The target was CheW, a chemotaxis coupling protein, from a bacterium of candidate division NC10. Its site was a largely nonpolar surface formed by several strands, proline-rich loops and a short helical stretch.

Target sequence: MLRAGALGARAKAAPEPEQIRLLAVRVGDRLFGLDIHEVKEVIPYRRSVPTPRPPHYIEGIVEHKGRLLPVLSLRGRLGLPEPGPGAQPVLLHVAWEGVSLGITVDDAARVLGVRADEMLPAPPQVFGLRAEYIRGVARLDGRPVVWLATSRLLASAEPIELGE

Starting binder, 73 residues: MKRRFLVIKAYKKRVDSTDDNDILVQVMKFPEGVFKDWLLDMFAAAGGNTAIVIVSPLDAFRLESKIEEEDEQ

All structures and outcomes described here were computed, and none was checked by experiment. At the start, the binder's helix laid V34, F35, W38, M42 and A45 against the target, while its second and fourth strands met the region around target L68.

The first mutant combined F30H and I54A, and in terms of predicted binding it was a large step backward from the starting design. Binder F30, on the second strand, had rested against target V99, whereas I54, on the third, had only grazed target V49. The mutant could not be placed reliably. A polar imidazole may have suited the valine poorly, or the small alanine may have weakened the binder's fold.

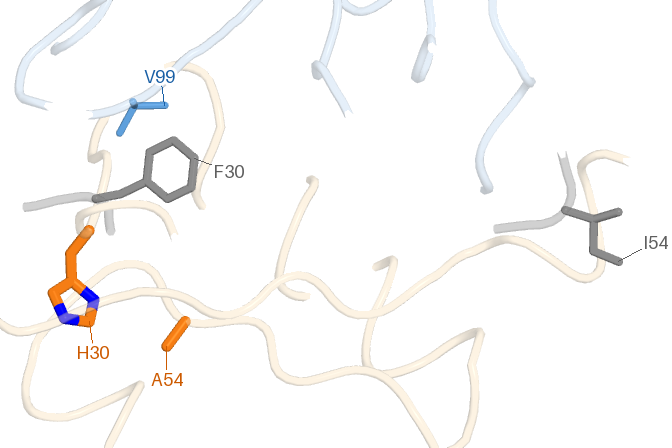
F30H and I54A near target V99, with old side chains in gray, new ones in orange and target residues in blue. Dashes in these pictures mark polar contacts in a single prediction; the discussion ignores those that don't recur across predictions.

F35T, computed against the starting design, was strongly negative for binding. The binder's helical F35 had lain among target I58, P70 and L154, and with threonine no dependable complex emerged. A short, polar side chain presumably could not fill this hydrophobic hollow.

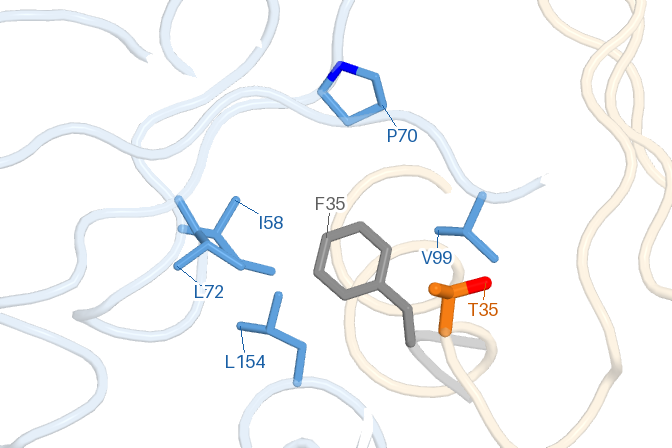
F35T beside target I58, P70 and L154.

In comparison to the starting design, the binder carrying M42F showed a predicted gain in affinity. Methionine at this helix position had touched target T51; phenylalanine kept that contact and added target P52, plausibly because a flat aromatic face stacks well on a proline ring. Nearby, binder V34 gained a backbone hydrogen bond with target L154, F35 reached target V71, and W38 exchanged target P70 for G60. This mutant became the current lead.

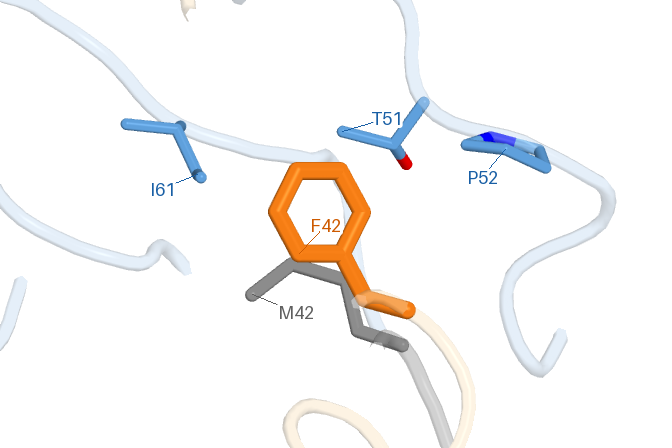
M42F with target T51, P52 and I61.

G33W with W38Y was expected to leave the binder holding the target far less tightly than the current lead. Binder G33, in the loop before the helix, had skimmed target L154 and A155, while W38 had covered target T51, P54, P55, I58, G60 and I61. The mutant's position was uncertain. Crowding the loop with an indole or bringing a hydroxyl onto a nonpolar patch could each have been responsible.

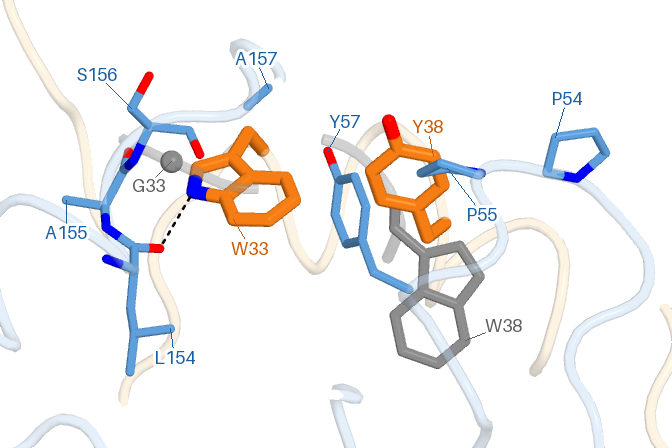
W38Y and G33W near target P54, P55, L154 and A155.

For modelled binding, P31V with F35Y was a major setback from the current lead. The binder's loop residue P31 had contacted target V99, and F35 was by now enclosed by target I58, P70, V71, L72 and L101. No reliable arrangement was found. Burying a hydroxyl there would probably be costly, although losing the proline's rigidity may also have mattered.

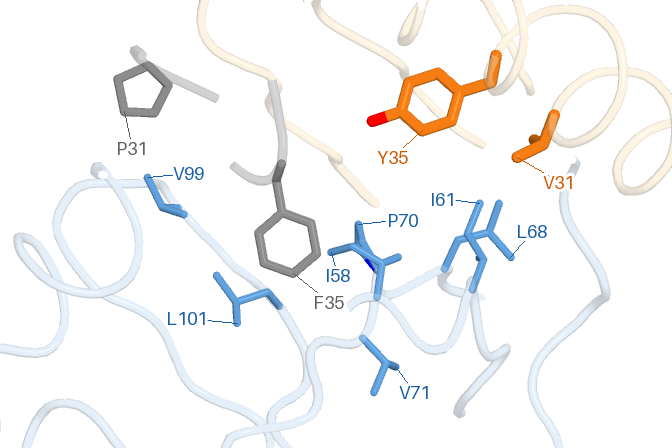
F35Y and P31V laid onto the earlier design's pose, with target I58, P70, V71, V99 and L101.

The computed outcome for A45E was sharply unfavorable relative to the current lead. Alanine, late in the binder's helix, had sat against target P52. Glutamate instead met target R53 and formed a salt bridge, while binder F61 lost target G66. An exposed ion pair, competing with water, apparently did not repay the loss of close nonpolar contact.

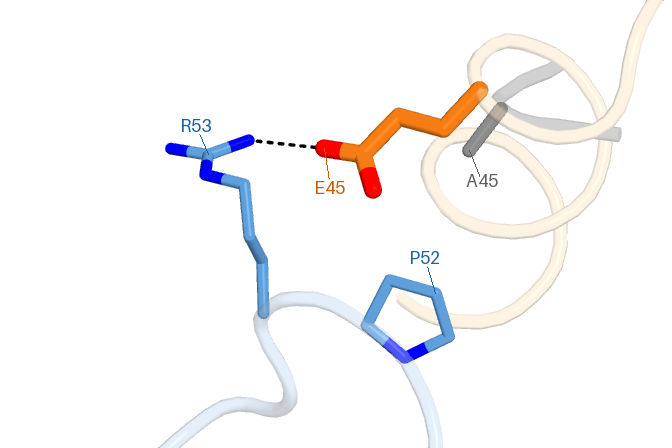
A45E beside target P52 and R53.

Compared with the current lead, the mutant carrying V55P and L63F suffered a large predicted loss of affinity. Binder V55, on the third strand, had touched target E63, and L63, on the fourth, had touched target L68. The mutant could not be positioned with confidence. Proline lacks the amide hydrogen used in strand pairing and may have disturbed the sheet, but the bulkier phenylalanine could also have contributed.

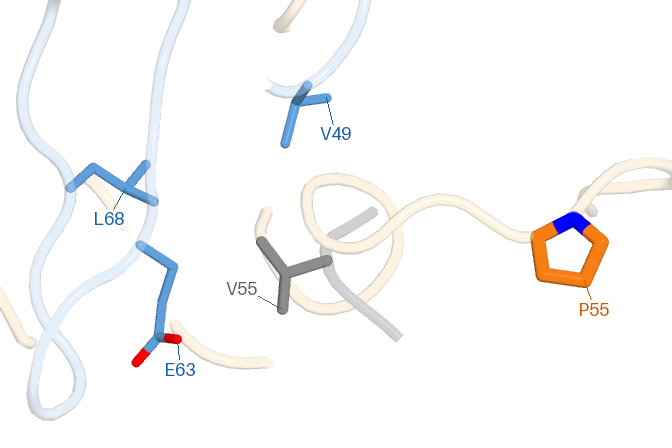
V55P laid onto the earlier design's pose, near target V49, E63 and L68.

M28W with W38I probably left the binder attached much more weakly than the current lead. On the binder's second strand, position 28 moved from target P70 to L68, and isoleucine at 38 reached only target I58 and P70, abandoning the proline-rich loop. The whole binder shifted. Its F42 picked up target I61 and its V55 target V49, but F35 lost target I58 and V71, and L63 lost target L68. Redistributing bulk between strand and helix seemed to have unseated the central contacts.

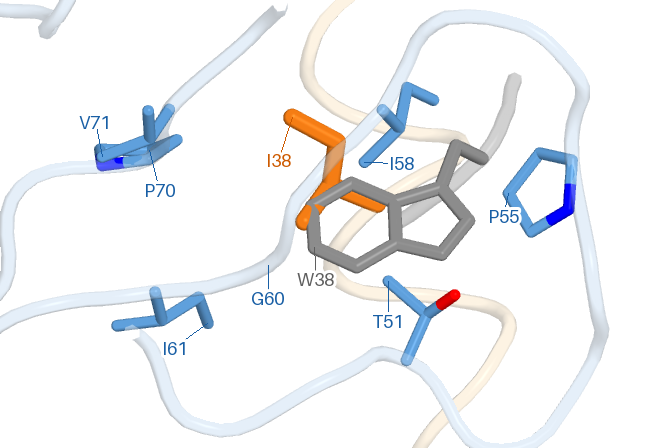
W38I among target T51, P55, I58 and P70.

In terms of predicted binding, K29T fell far behind the current lead. Binder K29, on the second strand, had barely approached target G98 and V99, yet the mutant yielded no trustworthy complex. The contacts did not explain this result.

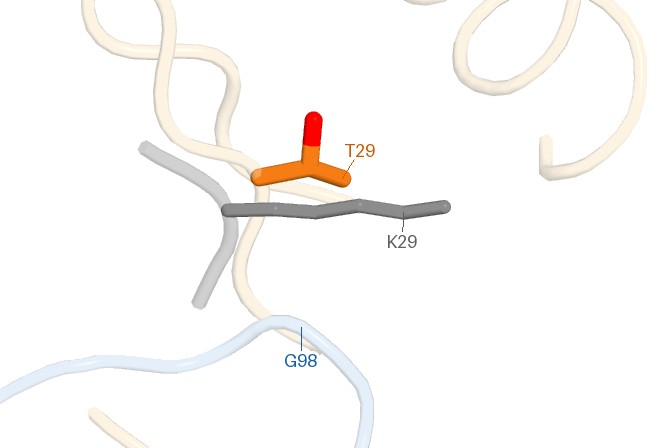
K29T near target G98.

Q26F, modelled against the current lead, was heavily detrimental to binding. Binder Q26, also on the second strand, had lain along target R67 and L68 and hydrogen-bonded to the L68 backbone. With phenylalanine, the placement became unreliable. The ring offers no hydrogen-bonding group, so it may have left that stretch of target backbone without a partner.

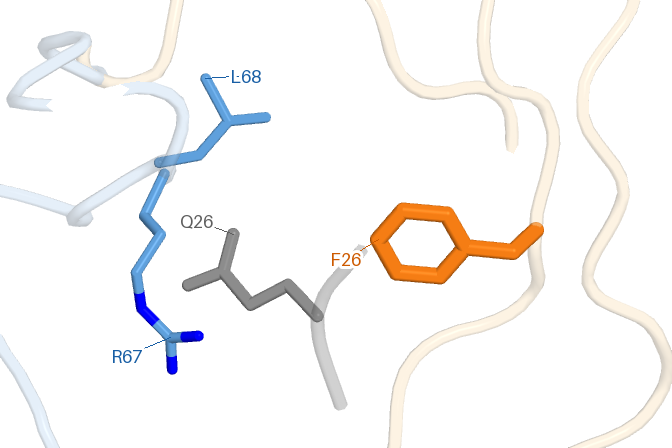
Q26F laid onto the earlier design's pose, beside target R67 and L68.

Relative to the current lead, the binder bearing E32M and F35N showed a steep drop in computed affinity. Binder E32, in the loop, had only brushed target A155, whereas F35 had occupied the hollow around target I58 and L72. No convincing complex resulted. A small polar amide in that hollow was the likelier cause, consistent with F35T, though E32M was not examined separately.

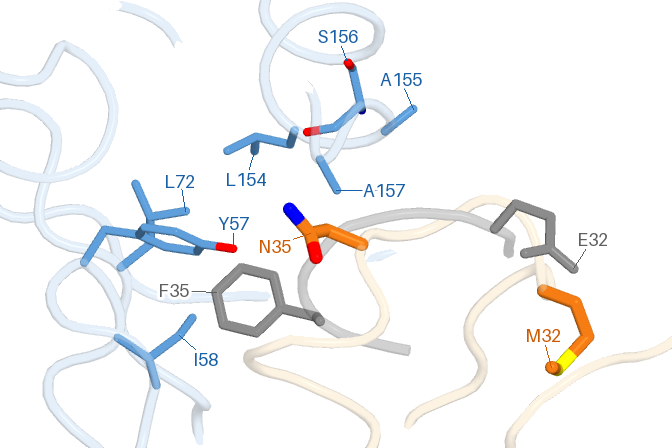
F35N and E32M laid onto the earlier design's pose, near target I58, L72 and A155.

N21D with W38F was predicted to leave the binder gripping the target more tightly than the current lead. Binder position 21, in a loop, made no persistent target contact as either residue. Phenylalanine at 38 retained target T51, P54, I58 and I61 while releasing P55 and G60. Binder P31 gained target W96 and E97, and V34 gained target S156. The smaller ring may have let the helix and preceding loop settle more closely, although an effect of the new charge could not be excluded. Both substitutions were carried forward in the current lead.

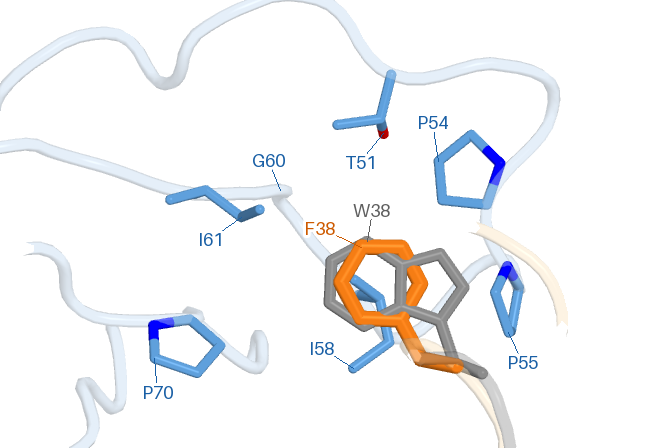
W38F among target T51, P54, I58 and I61.

For expected binding, Q26M with M28L was a long step down from the current lead. Binder Q26 had supplied the hydrogen bond to target L68, while M28 had made only glancing contact with target L68 and V99. The mutant's placement was doubtful. Methionine approximates glutamine's shape but lacks its amide, which again pointed to the hydrogen bond without clearing M28L.

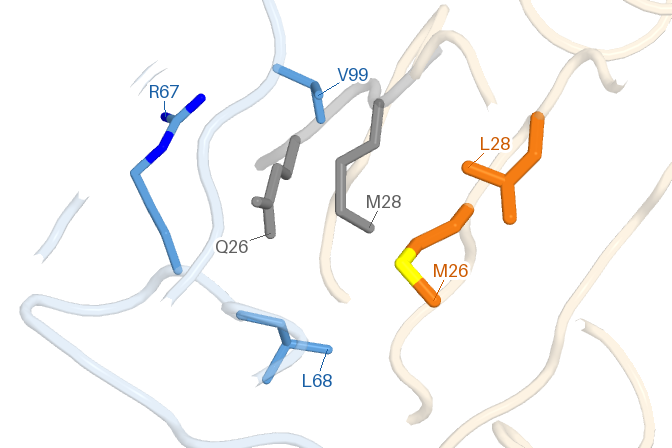
Q26M and M28L laid onto the earlier design's pose, with target R67, L68 and V99.

Computed against the current lead, Q26Y with V34M was markedly negative for binding. Besides replacing the binder's glutamine, it lengthened V34, which had nestled against target Y57, L154, S156 and A157 and shared a backbone hydrogen bond with L154. No credible complex was obtained. Tyrosine's distant hydroxyl probably could not stand in for the amide, and methionine may have pushed the helix away.

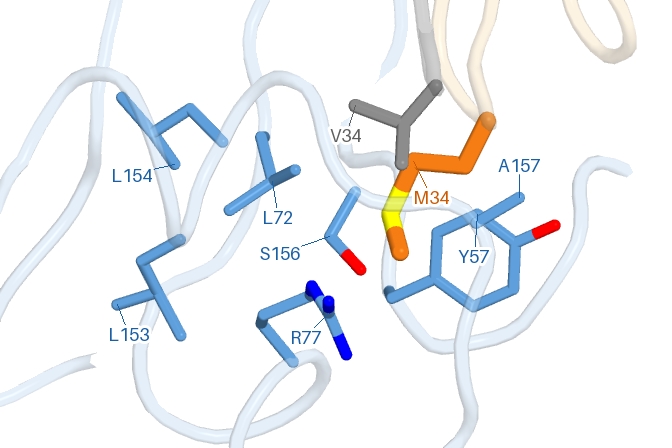
V34M near target Y57, L154, S156 and A157.

In comparison to the current lead, the binder carrying A10V and L63W showed a predicted loss of affinity. Binder position 10, on the first strand, remained marginally in touch with target L68. Tryptophan at 63 kept target L68 and added I61. Binder M28, F35 and V55 gained target P70, L154 and V49, respectively, but V34 lost target S156, F38 lost target I61, and F61 lost target E63. The indole may have won its contact with I61 at the expense of F38.

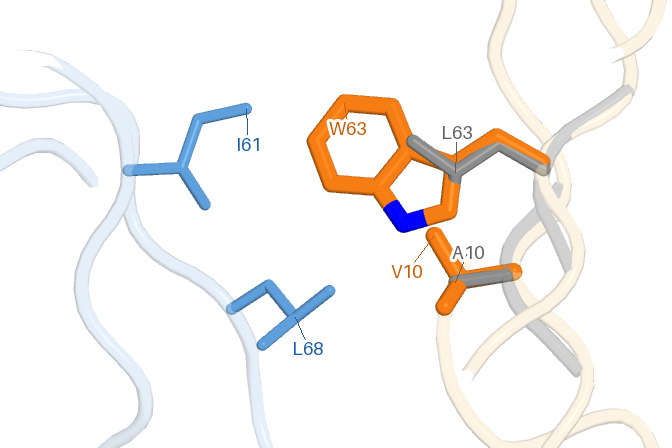
L63W and A10V beside target I61 and L68.

F30Y probably left the binder holding the target less tightly than the current lead. Tyrosine preserved the contacts with target P70 and V99 and added a hydrogen bond to the backbone of target S100. Binder F35 gained target L154, but P31 traded target W96 and E97 for V99, and V34 lost target S156. Accommodating the hydroxyl seemed to have moved the neighboring loop, at a cost the new bond did not cover.

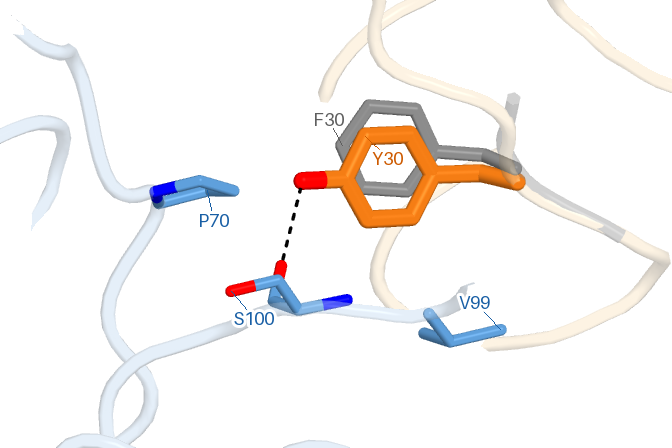
F30Y with target P70, V99 and S100.

The best design overall carried N21D, M42F and W38F. It was predicted to bind far better than the start, with a confidently modelled interface.

Final binder: MKRRFLVIKAYKKRVDSTDDDDILVQVMKFPEGVFKDFLLDFFAAAGGNTAIVIVSPLDAFRLESKIEEEDEQ

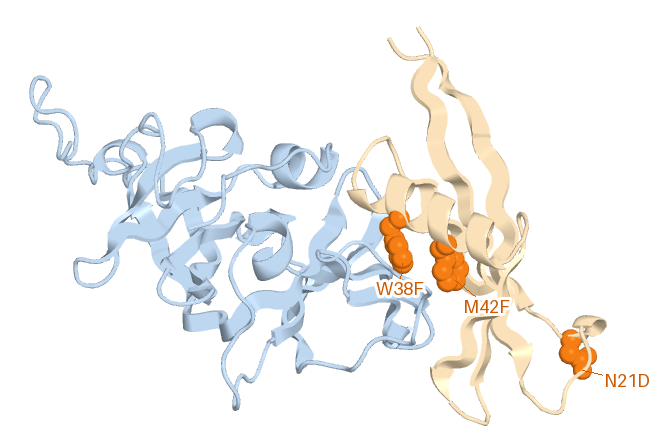
The final complex, with the target in pale blue, the binder in pale orange and side chains differing from the start as orange spheres.

The predictions favored a binder helix presenting phenylalanines to this target: F35 in the hollow at target I58, P70 and L72, F38 against target P54 and I61, and F42 over target T51 and P52. Compact nonpolar residues flanked them, with binder V34 beside target L154 and A45 on target P52. From the sheet, they favored F30 against target P70 and V99, with F61 and L63 around target L68. Polar contacts in the final model included binder Q26 to the backbone of target L68, a backbone hydrogen bond from binder V25 to target R67, and a salt bridge between binder R3 and target E97.

The predictions disfavored polar groups at binder positions 30, 35 and 45, even where these made a new hydrogen bond or salt bridge, and any tested replacement of Q26 or K29. Less certainly, because the substitutions came in pairs, they also argued against extra bulk at 33, 34 and 63, tyrosine or isoleucine at 38, and proline within the sheet.